User: The target is a bacterial zinc finger DksA/TraR C4-type domain-containing protein.

Target sequence: MDIDSIVKELNIRKTELEARLERTHKHIYQKEQPVSANFNEQVKETENDGLVMVLEAEGVEELAQVNRALRRISDDTYQGCVKCGSPIGEDRLKAIPYTDSCISCAADH

Starting minibinder: MSEEEIEALVRREAERLRLSPERTARLRRRIRRVARAAEILRELVREAREHGDERKARLYAQLLGRGGPEAVIAQAEREQ

Computed backbone of the complex, before any changes:
Amino acid sequence: MDIDSIVKELNIRKTELEARLERTHKHIYQKEQPVSANFNEQVKETENDGLVMVLEAEGVEELAQVNRALRRISDDTYQGCVKCGSPIGEDRLKAIPYTDSCISCAADH
Amino acid sequence: MSEEEIEALVRREAERLRLSPERTARLRRRIRRVARAAEILRELVREAREHGDERKARLYAQLLGRGGPEAVIAQAEREQ
Repeated sequence: MDIDSIVKELNIRKTELEARLERTHKHIYQKEQPVSANFNEQVKETENDGLVMVLEAEGVEELAQVNRALRRISDDTYQGCVKCGSPIGEDRLKAIPYTDSCISCAADH
Repeated sequence: MSEEEIEALVRREAERLRLSPERTARLRRRIRRVARAAEILRELVREAREHGDERKARLYAQLLGRGGPEAVIAQAEREQ
């Protein structure tokens, strides 16, 4: 029961993250073709490349975590910490469905 | 980038830009984030190619090729 809800949440988040990365990619590689696009908005985004890269990096990291969580569910390894093998608490998995580490290993890394 | 390389870069740039401790910590977090993303992107490119998904492979490779630390440092300078 709880696992089905987690899978649904993970797939929704996966779709959101993939769409966000494609929007950023499309925007970057189409900045030379602003047919109806606001040129000033593209200039502003260029001036903020550092913020865009940080946001993209956060999205990339989360996407990798989500993909890994879905794989671990299918492999029946979802509840085991990848670093030490100890169980990941159910409260932790409910709060952070994409975590692969128990609270102890996450704090030490 | 190794953690040692990250710390050396952050320490050097924080001194050059005279960043507060708060802004130095933010710079460190951001540089770590983009460095980790590069590692993940390389894996995502490899995986996409193994599955024949050339569109995703191209996407992730292009994101990887942008680099990151220099833009993050420039952003920290603009936020002063």

Advisor: All structures and outcomes here are predicted, not measured.

User: With the starting design as the template, categorise the binder edits L41→M, L64→G and A71→K: affinity-enhancing, affinity-reducing or affinity-neutral.

Advisor: Strongly affinity-reducing, by prediction. In the template, L41 on helix 2 rests on target V60, A71 on helix 4 meets target D49 and M53, and loop residue L64 has no steady partner. The variant cannot be placed reliably on the target, so its contacts offer no explanation. The template stays.

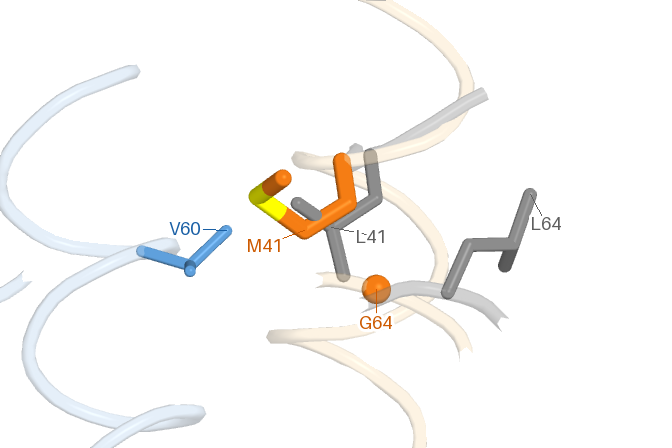
L41→M and L64→G overlaid on the template's pose with target V60, showing old side chains in gray, new ones in orange and the target's in blue. Only one of the repeated predictions is pictured each time, with dashes for its possible hydrogen bonds; the text goes by what most predictions agree on, which may be fewer bonds.

User: Would R33→H, Y60→M and Q62→N tighten or loosen the grip on the target?

Advisor: Loosen it greatly, the model predicts. Binder R33 on helix 2 forms a salt bridge with target E61. On helix 3, Y60 grazes target L21 and L63, and Q62 hydrogen-bonds to target H25. No dependable pose remains, perhaps because histidine and asparagine are too short to reach those polar partners.

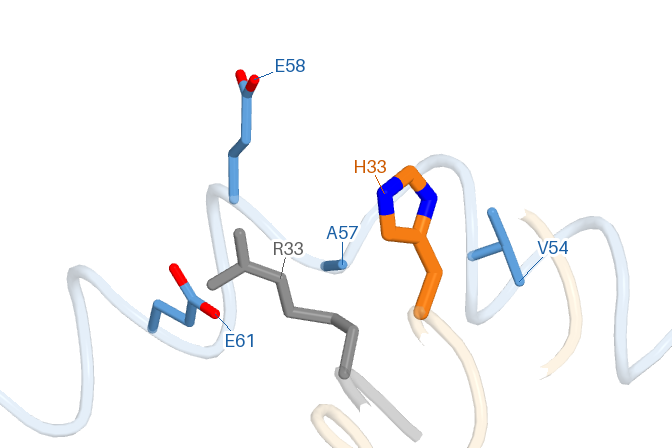
R33→H with target V54, A57, E58 and E61.

User: Do E4→A, L41→M and Q62→E make the binder stick better?

Advisor: No, predicted binding is much worse. Binder E4 on helix 1 has no steady contact, while L41 touches target V60 and Q62 lies against target H25 and Y29. Glutamate at 62 adds negative charge toward an acidic target, a possible cost, though the variant's placement is too uncertain to tell.

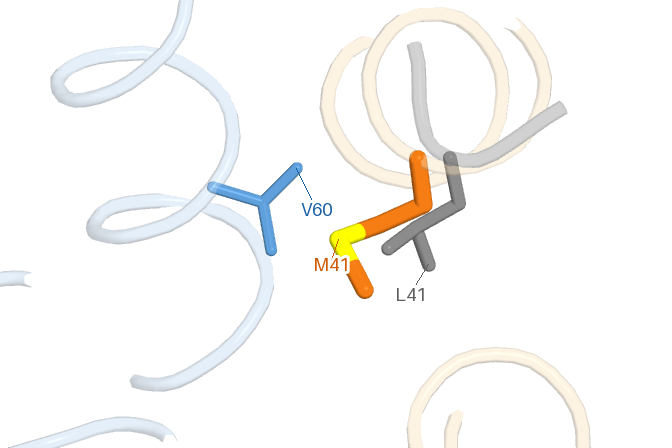
L41→M overlaid on the template's pose, with target V60.

User: Good or bad for binding: R33→Y, A37→L and Q62→H?

Advisor: Very bad, as modelled. Binder A37 on helix 2 sits against target A57 and V60, where leucine may be too bulky. Tyrosine also cannot reproduce R33's salt bridge to target E61, and histidine may disturb the bond to target H25. With no clear pose, these remain inferences.

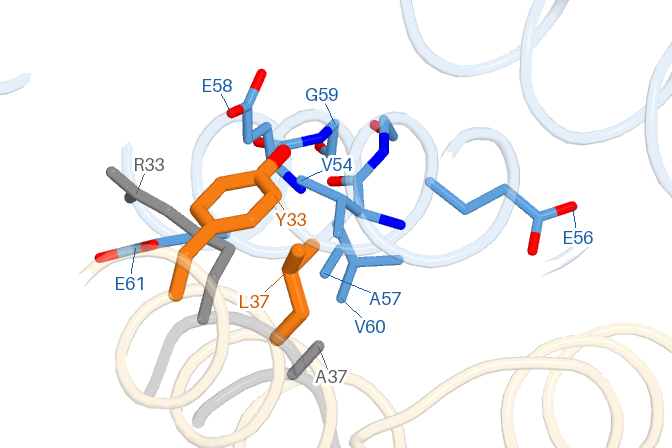
R33→Y and A37→L overlaid on the template's pose, with target A57, E58, V60 and E61.

User: Are I40→V, L63→K and V72→I expected to increase affinity?

Advisor: No; a decrease is expected. Binder I40 on helix 2 covers target V60, E61 and A64. Binder L63 on helix 3 brushes target L21 and E56, and V72 on helix 4 brushes target G50 and V54. The variant has no trustworthy pose; lysine's charge may sit poorly beside the target's nonpolar L21.

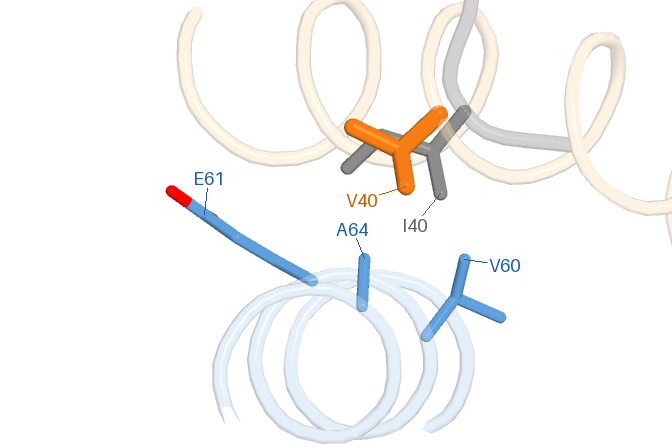
I40→V overlaid on the template's pose, with target V60, E61 and A64.

User: Tell me whether I40→M, L59→Y and R66→M leave binding better or worse than the template's.

Advisor: Far worse, by prediction. Binder loop residue R66 lies along target I28 and M53 and pairs with target E56. Methionine keeps a long chain but lacks the charge. The other edits alter side chains facing target V60 and H25, and no reliable complex emerges to separate their effects.

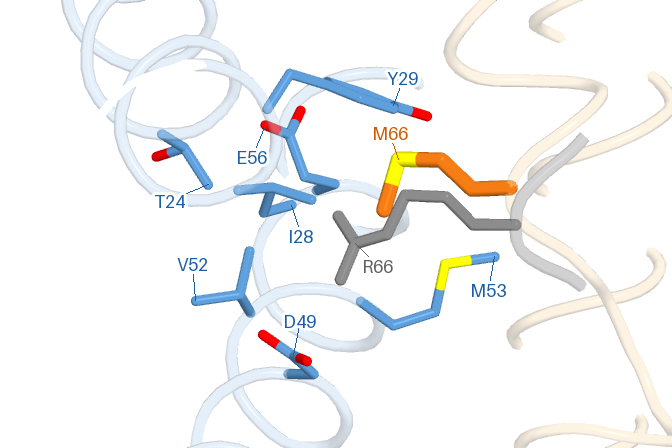
R66→M with target I28, Y29, M53 and E56.

User: Categorise V34→N, L41→M and L63→F: affinity-enhancing, reducing or neutral.

Advisor: Sharply affinity-reducing in the model. Binder V34 on helix 2 makes a nonpolar contact with target V54, as L41 does with target V60. Polar asparagine may suit that surface poorly, and phenylalanine may crowd the space near target L21, but the new contacts are unresolved.

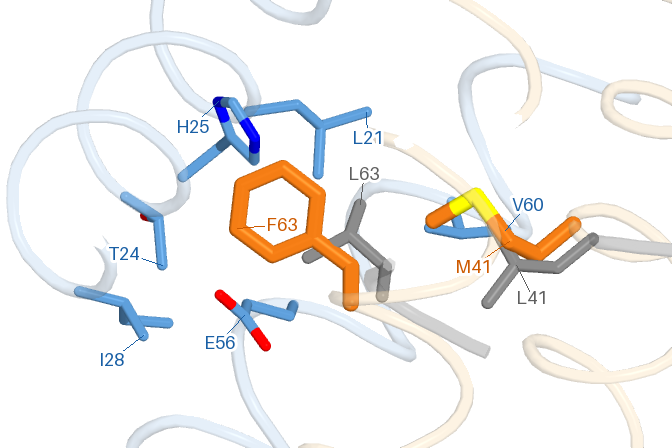
L63→F and L41→M overlaid on the template's pose, with target L21, H25, E56 and V60.

User: Would Q62→V, A71→L and Q75→L tighten or loosen the grip?

Advisor: Loosen it considerably, as computed. Valine's side chain cannot make Q62's hydrogen bond to target H25. On binder helix 4, leucines replace A71, beside target D49 and M53, and Q75, beside target L51. The variant finds no convincing pose, so added hydrophobicity alone appears insufficient.

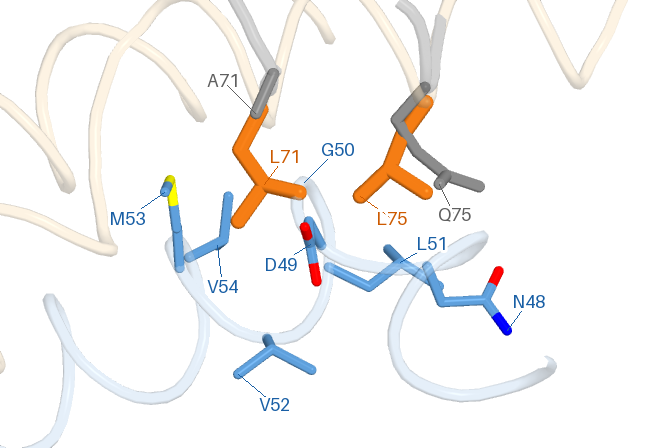
Q75→L and A71→L overlaid on the template's pose, with target D49, L51 and M53.

User: Does the binder stick better with R33→M, R55→N and Q62→F?

Advisor: No, predicted binding falls steeply. Binder R33 and helix 3's R55 form salt bridges with target E61 and E22, respectively, and Q62 bonds to target H25. The replacements lack the chemistry for those links, which may be why no definite pose appears.

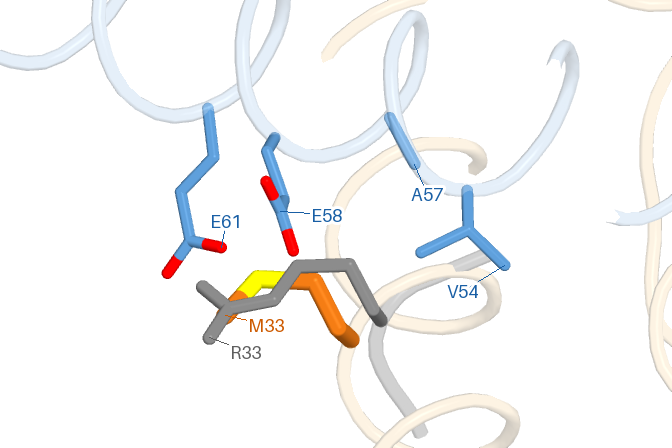
R33→M overlaid on the template's pose, with target A57, E58 and E61.

User: Good or bad for binding: I40→L, Q62→F and R66→Y?

Advisor: Very bad, the prediction says. Leucine reshapes the side chain facing target V60, while rings replace the binder's polar partners for target H25 and E56. Aromatic stacking with target H25 or Y29 is conceivable, but no credible pose supports it.

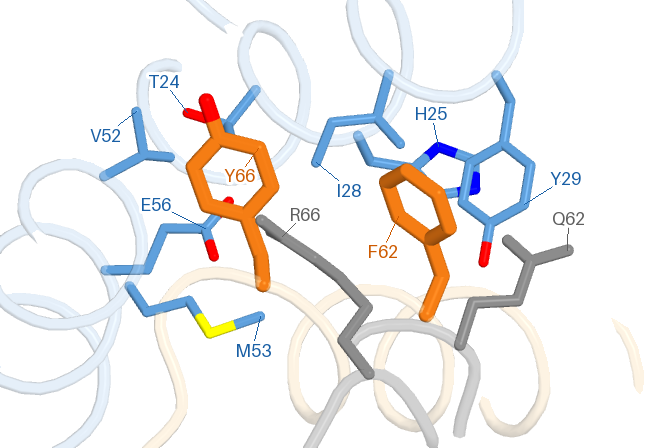
R66→Y and Q62→F overlaid on the template's pose, with target H25, Y29, M53 and E56.

User: Are V34→W, R55→D and R66→L expected to raise affinity?

Advisor: No; a large decrease is expected. Both binder arginines pair with target glutamates, E22 and E56, and aspartate at 55 could turn attraction into repulsion. Tryptophan is also much larger than the valine touching target V54. Where the variant would sit is unclear.

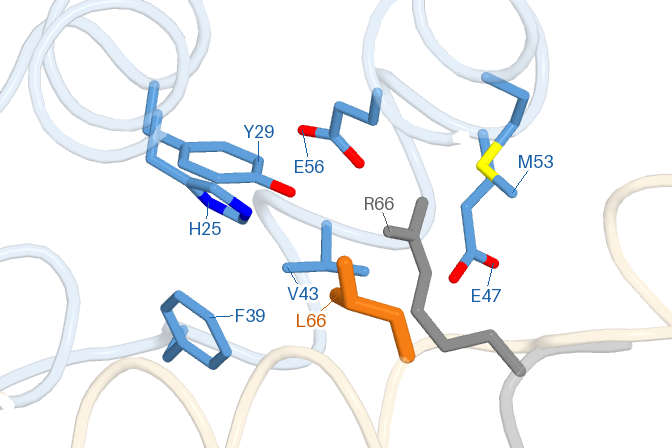
R66→L with target H25, Y29, M53 and E56.

User: Tell me whether R30→I, A37→I and I40→Q leave binding better or worse.

Advisor: Worse, as modelled. All three lie on binder helix 2, with R30 against target V54 and both A37 and I40 against target V60. Branching at 37 and polarity at 40 may spoil this nonpolar fit, although the variant has no firm pose to inspect.

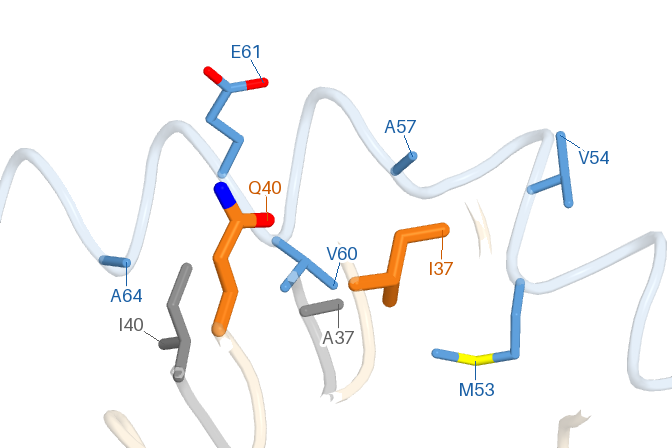
I40→Q and A37→I with target A57, V60, E61 and A64.

User: Categorise V34→L, I40→K and L41→M: affinity-enhancing, reducing or neutral.

Advisor: Affinity-reducing, by prediction. These binder residues cover target V54, V60 and A64. Lysine at 40 could in principle reach target E61, but no reliable pose shows such a pairing. The starting design remains the template.

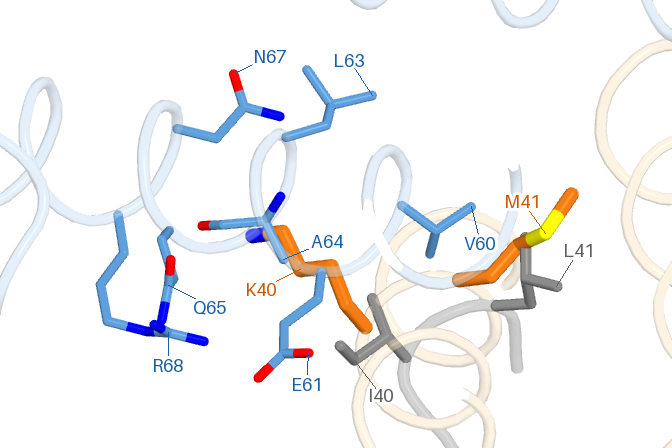
I40→K and L41→M overlaid on the template's pose, with target V60, E61 and A64.

User: Would L41→M, L63→I and G65→P tighten or loosen the grip?

Advisor: Tighten it greatly, the model predicts, and this becomes the template. Where binder L63 only skims the surface, I63 packs against target L21, E22 and H25. Loop residue G65 has no steady partner, whereas P65 meets target E56 and may stiffen the loop. Binder M41 keeps the contact with target V60.

Elsewhere, binder L44 gains target A64 and N67, while I40 leaves target E61 and A64. Binder K56 loses its salt bridge to target E18 and approaches the like-charged target K14. Since L41→M also appears in four losing steps, the other two edits are likelier contributors, but neither is isolated.

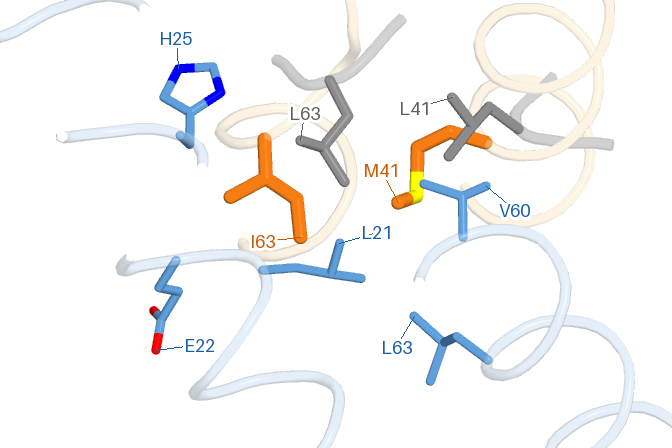
L63→I and L41→M with target L21, E22, H25, V60 and L63.

User: Do K56→H, R66→M and G67→A make the binder stick better?

Advisor: No, predicted binding is much worse, so the template stays. Binder K56 bonds to target N67 despite sitting near target K14; H56 instead touches K14 and bonds to target E18. Binder M66 keeps arginine's packing and backbone hydrogen bond with target Y29, and A67 joins it there, whereas G67 only grazes target M53. These local changes hardly explain the drop, although binder V34 and L44 lose their packing with target V54 and A64, respectively.

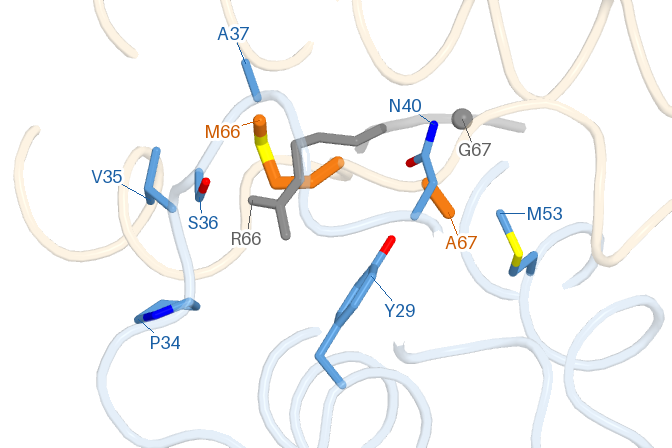
R66→M and G67→A with target Y29 and M53.

User: Good or bad for binding: Q62→D, P65→D and R66→P?

Advisor: Very bad, as computed. In the template, Q62 and R66 make backbone hydrogen bonds with target H25 and Y29, and P65 rests on target E56. Aspartate at 65 may repel that glutamate, and shifting the proline along may distort the loop. The variant cannot be positioned with confidence.

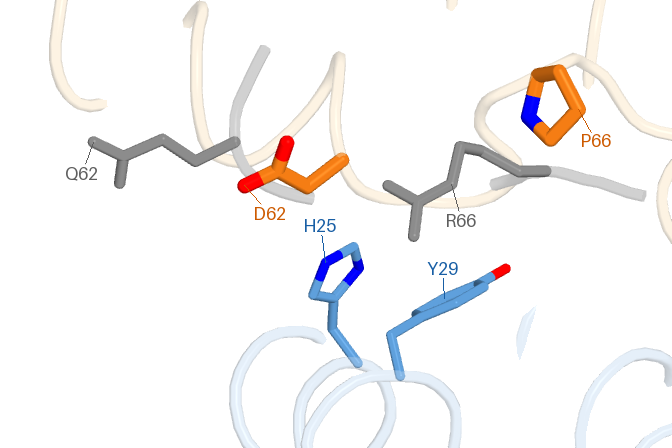
R66→P and Q62→D overlaid on the template's pose, with target H25 and Y29.

User: Are A38→R, L64→G and A71→K expected to increase affinity?

Advisor: Yes, an increase is expected, and all three edits enter the template. Binder A71 touches only target M53, while K71 also reaches target I28 and forms a salt bridge with target D49. Binder G64 turns leucine's faint contact with target H25 into a backbone hydrogen bond. Position 38 on helix 2 has no steady contact either way. Binder P65 also gains target V60, though V34 leaves target V54.

L64→G and A71→K are part of the losing first step too, so their value may depend on I63, P65 or R38 being present.

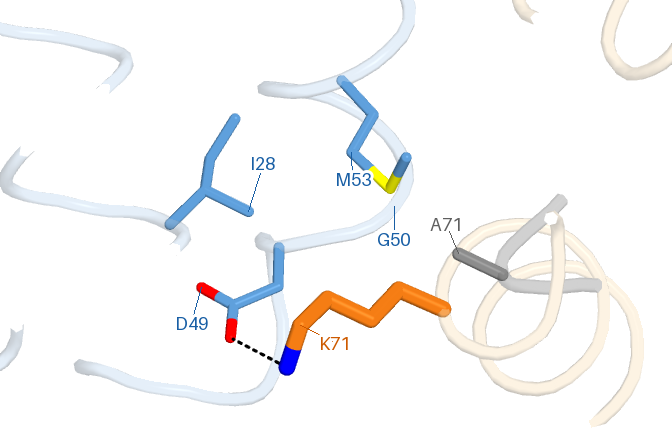
A71→K with target I28, D49, G50 and M53.

User: Tell me whether G64→L, P65→G and K71→A leave binding better or worse than the template's.

Advisor: Worse, by prediction, so these reversions are dropped. Binder position 64 loses its bond to target H25, 65 loses target E56 and V60, and 71 keeps only target M53. Some starting contacts return, including binder R55's salt bridge to target E22, but apparently do not compensate. This supports G64, P65 and K71 as a group.

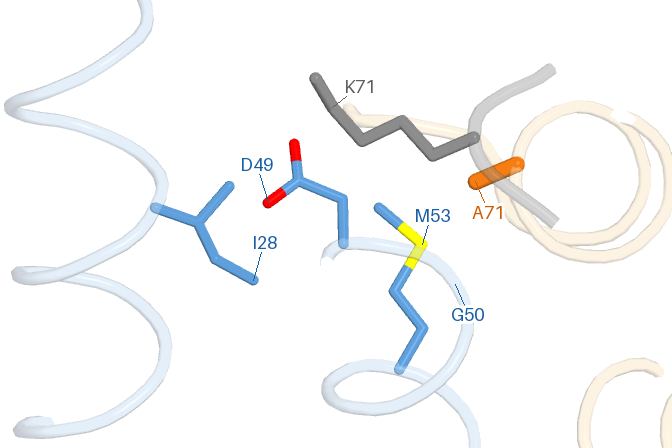
K71→A with target I28, D49, G50 and M53.

User: Categorise R33→H, P65→N and G68→W: affinity-enhancing, reducing or neutral.

Advisor: Strongly affinity-reducing in the model, and the template stands. Binder H33 still lies against target A57, E58 and E61, but trades salt bridges with both glutamates for a hydrogen bond to E58's backbone. Binder N65 loses proline's hold on target E56 and V60. In the loop, W68 rests on target M53, which glycine only brushes, but that seems too little to offset the losses.

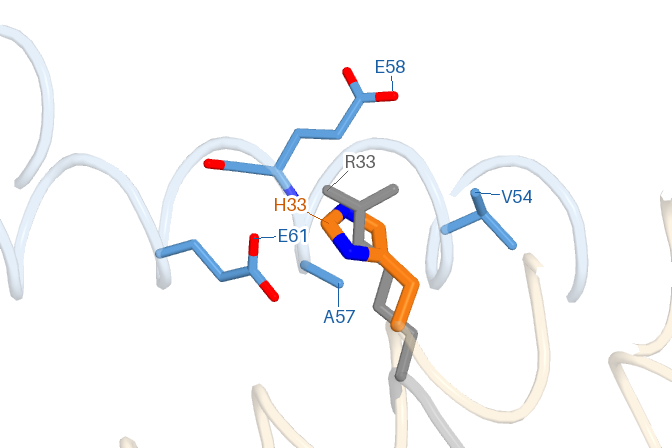
R33→H with target V54, A57, E58 and E61.

User: Which design is best overall?

Advisor: The current template, carrying A38→R, L41→M, L63→I, L64→G, G65→P and A71→K. It is predicted to bind far better than the starting design, with a confidently modelled interface.

Its sequence: MSEEEIEALVRREAERLRLSPERTARLRRRIRRVARAREIMRELVREAREHGDERKARLYAQIGPRGGPEKVIAQAEREQ

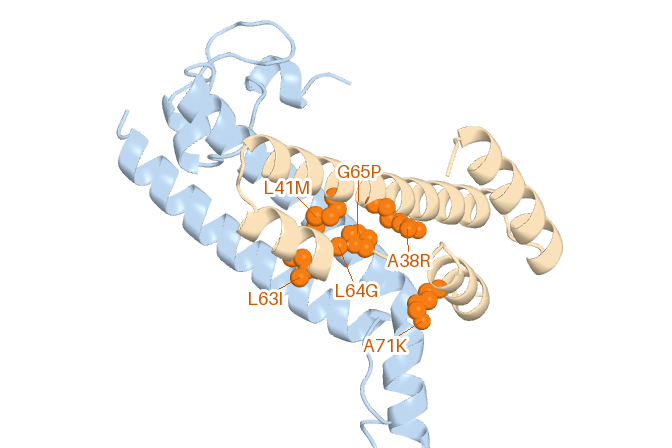
The whole final complex, with the target pale blue, the binder pale orange and side chains that differ from the start as orange spheres.

User: What does this target want from a binder?

Advisor: The predictions favor a nonpolar face on binder helix 2, with small A37 against target A57 and V60, I40 and M41 around V60, and L44 against target L63 and A64. They also favor long, positive side chains beside the target's acids: binder R33 for target E58 and E61, and K71 for target D49.

On helix 3 and the following loop, the favored binder has Y60 hydrogen-bonding to target E18 and N67, branched I63 against target L21, and P65 against target E56 and V60. Backbone hydrogen bonds link binder Q62, I63 and G64 to target H25, and R66 to target Y29, suggesting that loop shape matters alongside side-chain chemistry.

The predictions disfavor designs that remove the positive charge at binder 33 or 66, replace Q62 or I40, enlarge A37, or give up P65. Every step combines edits, so these preferences describe combinations rather than proven effects of single residues.